Mutants of a minibinder against peptide deformylase

Target, peptide deformylase from Actinomycetes (possibly a single domain of it): MGLAAPQVGVELRIAVIEDPAPVPEEVRLARGRVPQPFRVLVNPAYEPVGGARAAFFEGCLSVPGWQAVVARPAEVRLTGQDEHGHALDEVFTGWPARIVQHETDHLDGVLYLDRAESRSLSSNQAVTERWAQPTPEEAARALGFELP

Starting minibinder, 93 residues: GRQTIRVVRGRLNGYRVTVAVVFDDDDDDIELYVIVEERPEDDDDDFFFDYKRLKVKVKDKEEYEKLKKLTENPDDDDDDVIKEIMEIVKKNQ

The predicted pose of the binder on its target:
């Protein structure tokens, strides 16, 4: 009934996600971004669902001042537990799926830069001044990288 | 042994801080996983959580008991509780 999990001596992998999505409707629709309530993910893992991929600029406060375009599965299945030990098994799509992948990757020491188009690396100022479009097509054209 | 996770959130010095406090039935120690985040107020940043993970063990019995009490009935966004927890984190780094 109340099984002890996780095991004693095993280091926990804990991530949190939350996105109030305070963005204009155009950006929200273009990025598939919907509000994501605060959630705790314990020992999360994800796998792609289907073959669709999407690419957007990502940034992380661990790499201050920079952003780059990252292609990721558009839909993922997340497994793991919540902070109460209840099983999680949920499909995420769009920006929520991107958040889940980004945050889970951190637990394995993977930064968005490890997956990014190196040609897309841009300062925050460059993104604001030149790549402010809801999707990165103009950046891809101008900087010379492919989108999925 | 069993592990219990209690989560507290709040703001400290302009940052949003989440602390996951992990109690283990077999251990007198508490592990603190501190996640410091900053969330942009508008849509011009495509940033995700800034993942600063501090793993801190608390061995002092007074601090241990204080952490148990502080996290027993967590409120969302409790700045005073976060401030007290972070003082304990600093002493045990």
């Amino acid at each position: 009934m109340g099984l002890a999990a996780p095991q004693v001596g095993v280091e926990l992998r804990i991530a949190v996600i939350e996105d109030p999505a305070p963005v204009p409707e155009e950006v929200r629709l273009a990025r598939g971004r919907v509000p994501q309530p605060f959630r705790v993910l314990v020992n999360p893992a994800y796998e792609p669902v289907g073959g669709a991929r999407a690419a957007f600029f990502e940034g992380c406060l661990s790499v201050p001042g920079w952003q780059a375009v990252v292609a990721r599965p558009a839909e993922v299945r997340l497994t793991g537990q919540d902070e109460h030990g209840h099983a999680l098994d949920e499909v995420f799509t769009g920006w929520p799926a991107r958040i889940v992948q980004h945050e889970t990757d951190h637990l394995d020491g993977v930064l968005y830069l490890d997956r990014a188009e190196s040609r897309s690396l841009s300062s925050n100022q460059a993104v604001t001044e030149r790549w402010a479009q809801p999707t990165p097509e103009e950046a891809a054209r101008a900087l010379g990288f492919e989108l999925p | 042994g069993r592990q219990t996770i209690r989560v507290v959130r709040g703001r400290l010095n302009g940052y949003r801080v989440t602390v996951a406090v992990v109690f283990d039935d077999d251990d007198d120690d508490i592990e603190l996983y501190v996640i410091v985040e900053e969330r942009p107020e508008d849509d011009d940043d495509d940033f995700f959580f800034d993942y600063k993970r501090l793993k801190v063990k608390v061995k002092d019995k007074e601090e241990y008991e204080k952490l148990k009490k502080l996290t027993e009935n967590p409120d969302d966004d409790d700045d005073d509780v976060i401030k007290e927890i972070m003082e304990i984190v600093k002493k045990n780094q």

The site combined a hydrophobic surface, formed by target Leu12, Ile14, Val16, Phe38, Val40 and Val42, with charged residues such as Glu18 and Arg33. The starting binder laid its first three strands across this surface, while one of its loops reached target Arg33, Leu61 and His106. Nothing was tested at the bench, so all structures and effects on binding are model predictions.

1. D46H ranked about level with the starting design, which remained the current lead. In the binder's loop, Asp46 had formed a salt bridge with target Arg33, whereas His46 only brushed target Arg31, Phe57, Gln67 and nearby residues. Giving up the charge pair carried no clear cost, which suggested that it had contributed little.

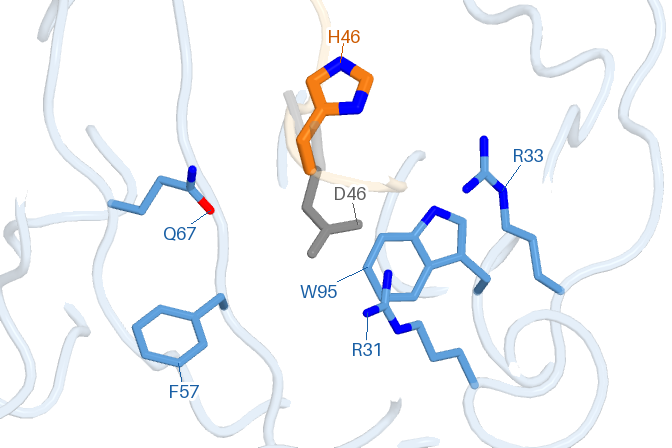
D46H, with the old side chain in gray, the new one in orange, and target Arg31, Arg33, Phe57, Gln67 and Trp95 in blue. These views use one predicted model apiece and draw its polar contacts as dashes; the text goes by what most predictions agree on, which may be fewer bonds.

2. D50R left predicted binding essentially unchanged and was not kept. This binder loop position rested against target Leu61 as either aspartate or arginine, and binder Phe47 picked up a contact with target Gln67. Neither side chain formed a salt bridge with the target, which may explain why the charge could be reversed.

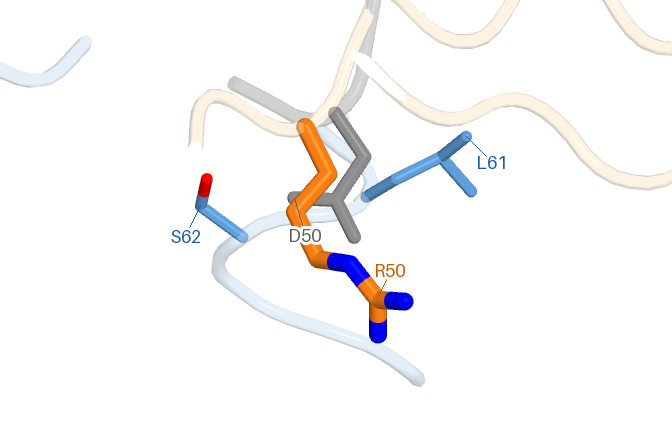
D50R beside target Leu61 and Ser62.

3. Q3I came out neither ahead nor behind in the prediction, and the current lead stood. On the binder's first strand, Gln3 had touched target Pro6 and Leu12. Ile3 kept Leu12, lay along target Leu3, Ala4 and Ala5, and made a backbone-to-backbone hydrogen bond with Leu3. Binder Gly1 made a similar bond to target Ala5 and binder Asp45 paired with target Arg33, while binder Ala20 left target Ile14. The added contacts brought no net predicted benefit.

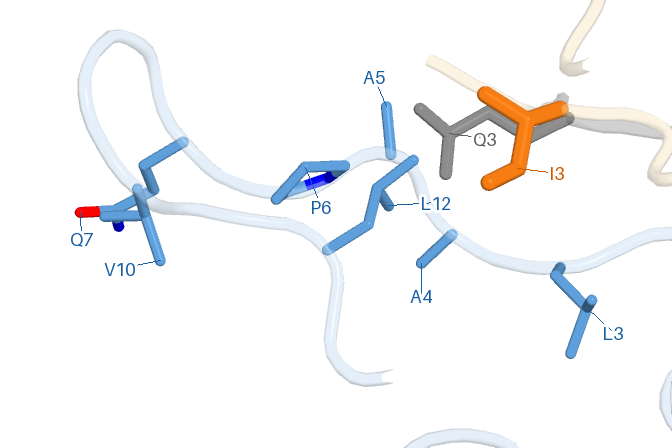
Q3I among target Leu3, Ala4, Ala5, Pro6 and Leu12.

4. R9E ranked far lower than the current lead and was dropped. Arg9, on the binder's first strand, had formed a salt bridge with target Glu18 and leaned on target Phe38. Glu9 still reached Phe38 but set a negative charge next to Glu18. Since the packing survived, the likely cause was the switch from attraction to repulsion.

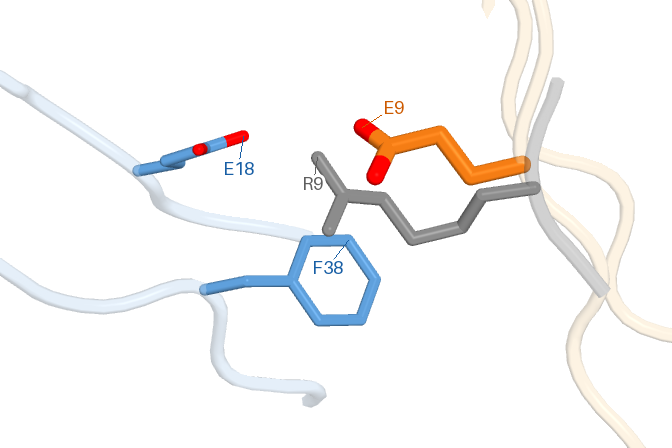
R9E with target Glu18 and Phe38.

5. D43L made no appreciable difference in silico and was set aside. Binder loop residue Asp43 had only grazed target Pro22 and Val23, and Leu43 found no lasting partner. A hydrophobic side chain generally helps when it is buried, and this one apparently was not.

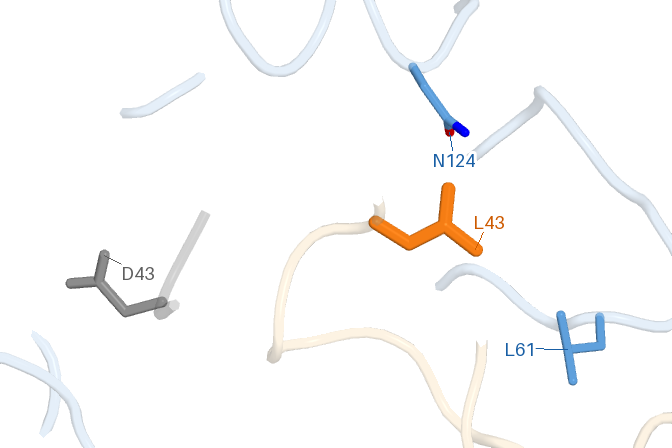
D43L, with the old binder laid onto the new pose, shown with target Leu61 and Asn124.

6. F49P outperformed the starting design in silico and became the current lead. Both Phe49 and Pro49, in the binder's loop, made only slight contact with target Cys60 and Glu103, so their own contacts did not explain the gain. The binder shifted, however, bringing its Pro40, Phe47 and Tyr51 against target Leu61, Gln67 and Val16, respectively. Binder Thr18 and Ala20 came away from target Phe38 and Ile14. Proline restricts the backbone and may have favored a loop shape that seated its neighbors better.

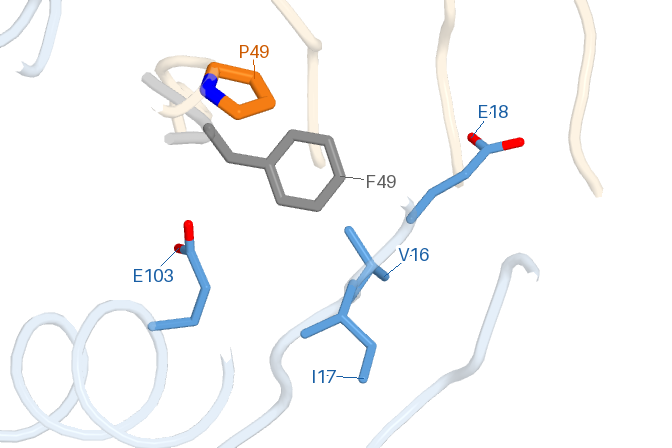
F49P with target Val16, Ile17, Glu18 and Glu103.

7. With E37F added, predicted binding was stronger, and F49P/E37F became the current lead. Glu37, on the binder's third strand, had sat close to the like charge of target Glu18. Phe37 instead covered target Ile14, Ala15 and Val16, so the mutation plausibly both relieved repulsion and buried hydrophobic surface. The pose moved again, and binder Ile5, Thr18 and Phe48 gained contacts with target Ile14, Phe38 and Gly59, respectively. In exchange, binder Tyr33 and Phe47 left target Ile14 and Gly59, and binder Asp46 lost a salt bridge to target Arg31.

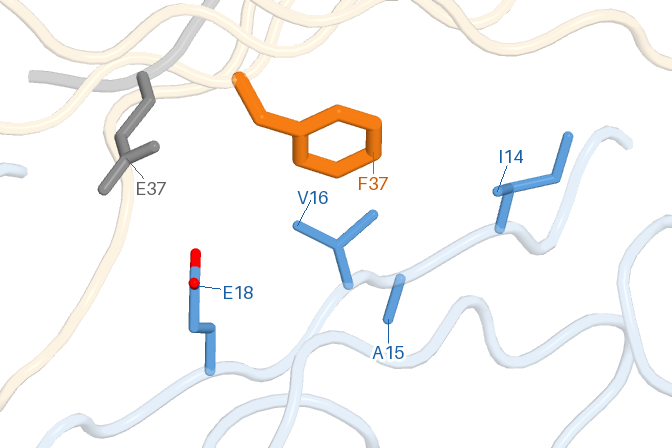
E37F beside target Ile14, Ala15, Val16 and Glu18.

8. F48D came out behind the current lead in the prediction and was discarded. From the binder's loop, Phe48 had nestled among target Glu58, Gly59 and the helix residues Trp95, Arg98, Ile99 and His102. Asp48 merely skimmed Gly59 and His102, and binder Phe47 lost target Asn124. A short, charged side chain was probably a poor fit for a pocket lined partly by aromatic and aliphatic groups.

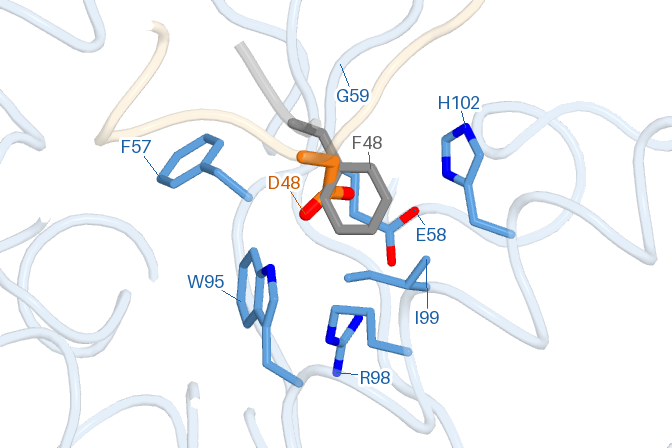
F48D with target Glu58, Gly59, Trp95, Arg98, Ile99 and His102.

9. R6N ranked about the same as the current lead and was not carried forward. Although it lay on the binder's first strand, position 6 had no persistent contact with the target as either residue. Side chains alternate sides along a strand, so it probably pointed away from the face that carried binder Ile5 and Val7. Binder Phe47 lost target Asn124 here too, suggesting that this contact mattered little.

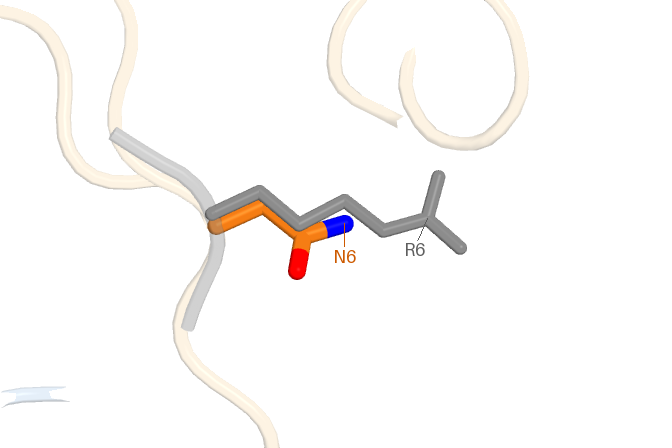
R6N, with no target residue close enough to be drawn.

10. Predicted binding hardly moved with D43Y, and the current lead was retained. Binder Asp43 had been at the fringe of target Pro20 and Pro22, and Tyr43 settled against Pro20. Aromatic rings often pair well with proline, but with leucine also neutral earlier, this loop position appeared to have little influence.

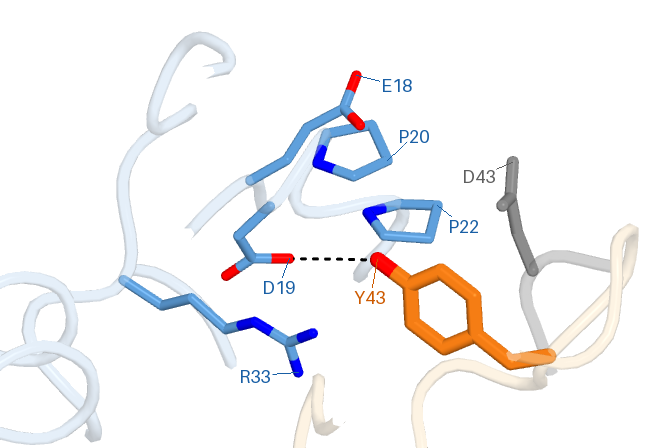
D43Y near target Glu18, Asp19, Pro20, Pro22 and Arg33.

11. The F48L mutant performed on a par with the current lead in silico, so Phe48 stayed. Binder Leu48 kept the contacts with target Glu58, Trp95, Arg98, Ile99 and His102, though not Gly59. Binder Phe47 traded target Asn124 for Val127, and binder Asp46 and Arg53 gained hydrogen bonds to target Arg31 and the Leu12 backbone, respectively. Set beside the aspartate mutant, this implied that the pocket needed hydrophobic bulk but not necessarily a ring.

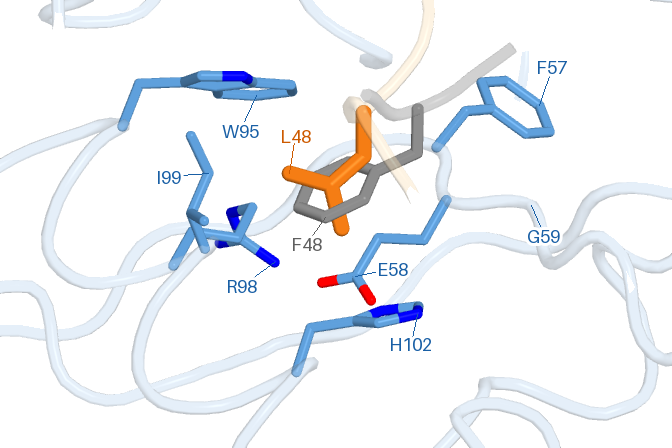
F48L with target Glu58, Gly59, Trp95, Arg98, Ile99 and His102.

12. R16K produced no real change in rank and was not adopted. On the binder's second strand, Arg16 had scarcely reached target Glu18, whereas Lys16 formed a salt bridge with it. Binder Lys55 also paired with target Glu11. The mutation conserved charge, and exposed salt bridges compete with water, which might account for the flat result.

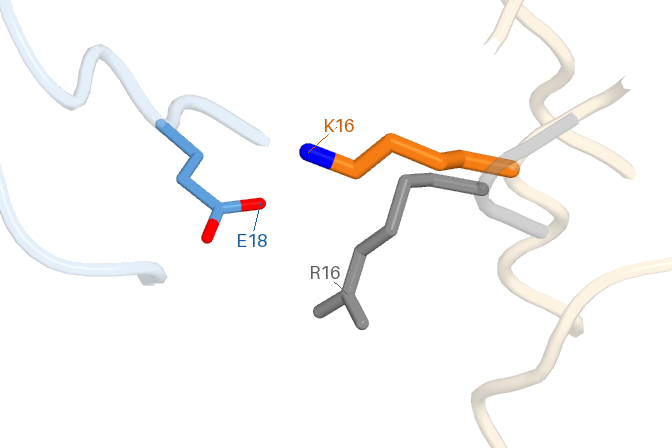
R16K beside target Glu18.

13. K52L underperformed the current lead in silico by a wide margin and was rejected. Lys52, on the binder's fourth strand, had only glancing contact with target Leu61, and Leu52 had no stable contact, so the local change did not explain the drop. The binder repositioned, and its Phe37 slid from target Ile14 and Ala15 toward Glu18 while its Arg39 lost a hydrogen bond to the Glu18 backbone. New contacts, including binder Ile35 on target Val16, did not compensate. The lysine may have supported the binder's conformation or charge balance.

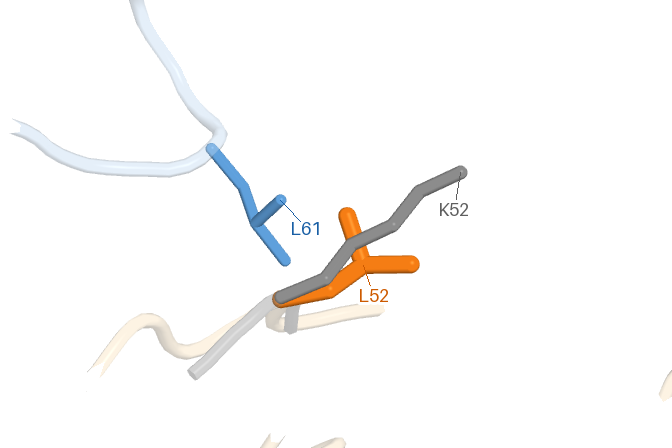
K52L near target Leu61.

14. Predicted binding was much weaker with F37H, which was also rejected. Where binder Phe37 had pressed against target Ile14, Ala15 and Val16, His37 made only faint contact with Val16, Glu18, Phe38 and Leu61. In the altered pose, binder Ala20 and Tyr33 replaced Ile5 and Ile35 against target Ile14. Histidine is smaller and more polar than phenylalanine, and usually uncharged. Its result suggested that hydrophobic packing mattered at this third-strand position, beyond simply removing glutamate's charge.

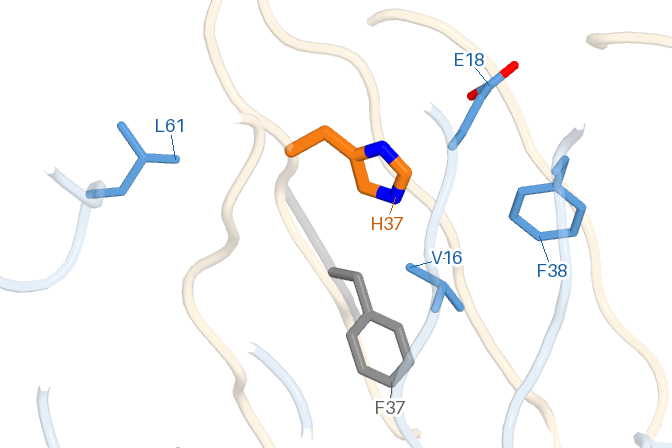
F37H, with the old binder laid onto the new pose, shown with target Val16, Glu18, Phe38 and Leu61.

15. R39N fell far behind in the prediction, leaving the current lead in place. Arg39, on the binder's third strand, had hydrogen-bonded to the backbone of target Glu18, while Asn39 made no sustained contact. The binder shifted, its Phe37 lost target Ile14, and its Phe47 lost target Asn124. Asparagine can donate hydrogen bonds but was probably too short to reach this one, which may have helped hold the strand in position.

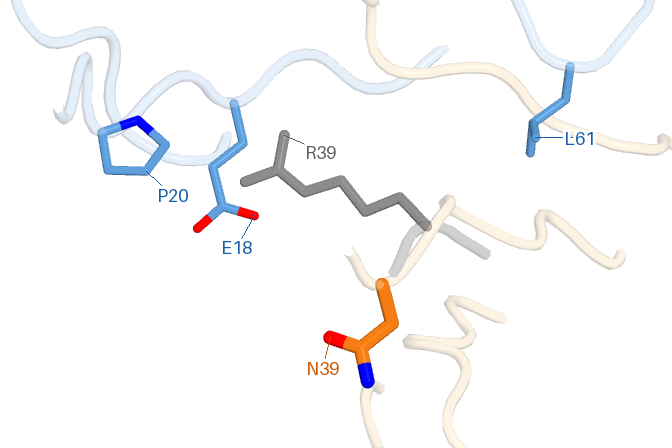
R39N with target Glu18, Pro20 and Leu61.

The best design overall was E37F/F49P, which ranked far higher than the start and had a confidently predicted interface.

Final sequence: GRQTIRVVRGRLNGYRVTVAVVFDDDDDDIELYVIVFERPEDDDDDFFPDYKRLKVKVKDKEEYEKLKKLTENPDDDDDDVIKEIMEIVKKNQ

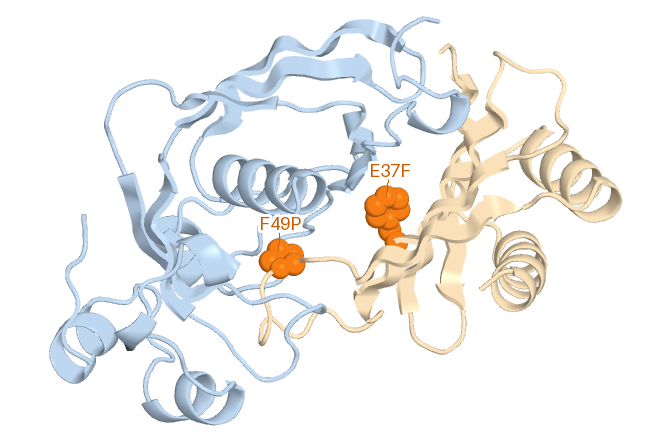
The whole final complex, with the target in pale blue, the binder in pale orange, and the E37F/F49P side chains as orange spheres.

The predictions favored a binder with a hydrophobic strand face, with Phe37 over target Ile14, Ala15 and Val16. Binder Ile5, Val7, Thr18, Val22, Tyr33 and Ile35 completed that face, although none was mutated. Around target Glu18, they favored long, positive side chains, with binder Arg9 meeting its carboxylate and Arg39 its backbone. In the binder's loop, they favored proline at 49 and a bulky hydrophobic residue at 48, either phenylalanine or leucine, against target Trp95, Ile99 and His102. Binder Lys52 was preferred to leucine, apparently for indirect reasons.

The choices to avoid in the binder, by these predictions, were an acid at 9 or 37 near target Glu18, a polar ring at 37, a small charged residue at 48 and a short side chain at 39. The mutations tried at binder positions 3, 6, 16, 43, 46 and 50 left predicted binding about the same, even when they added contacts.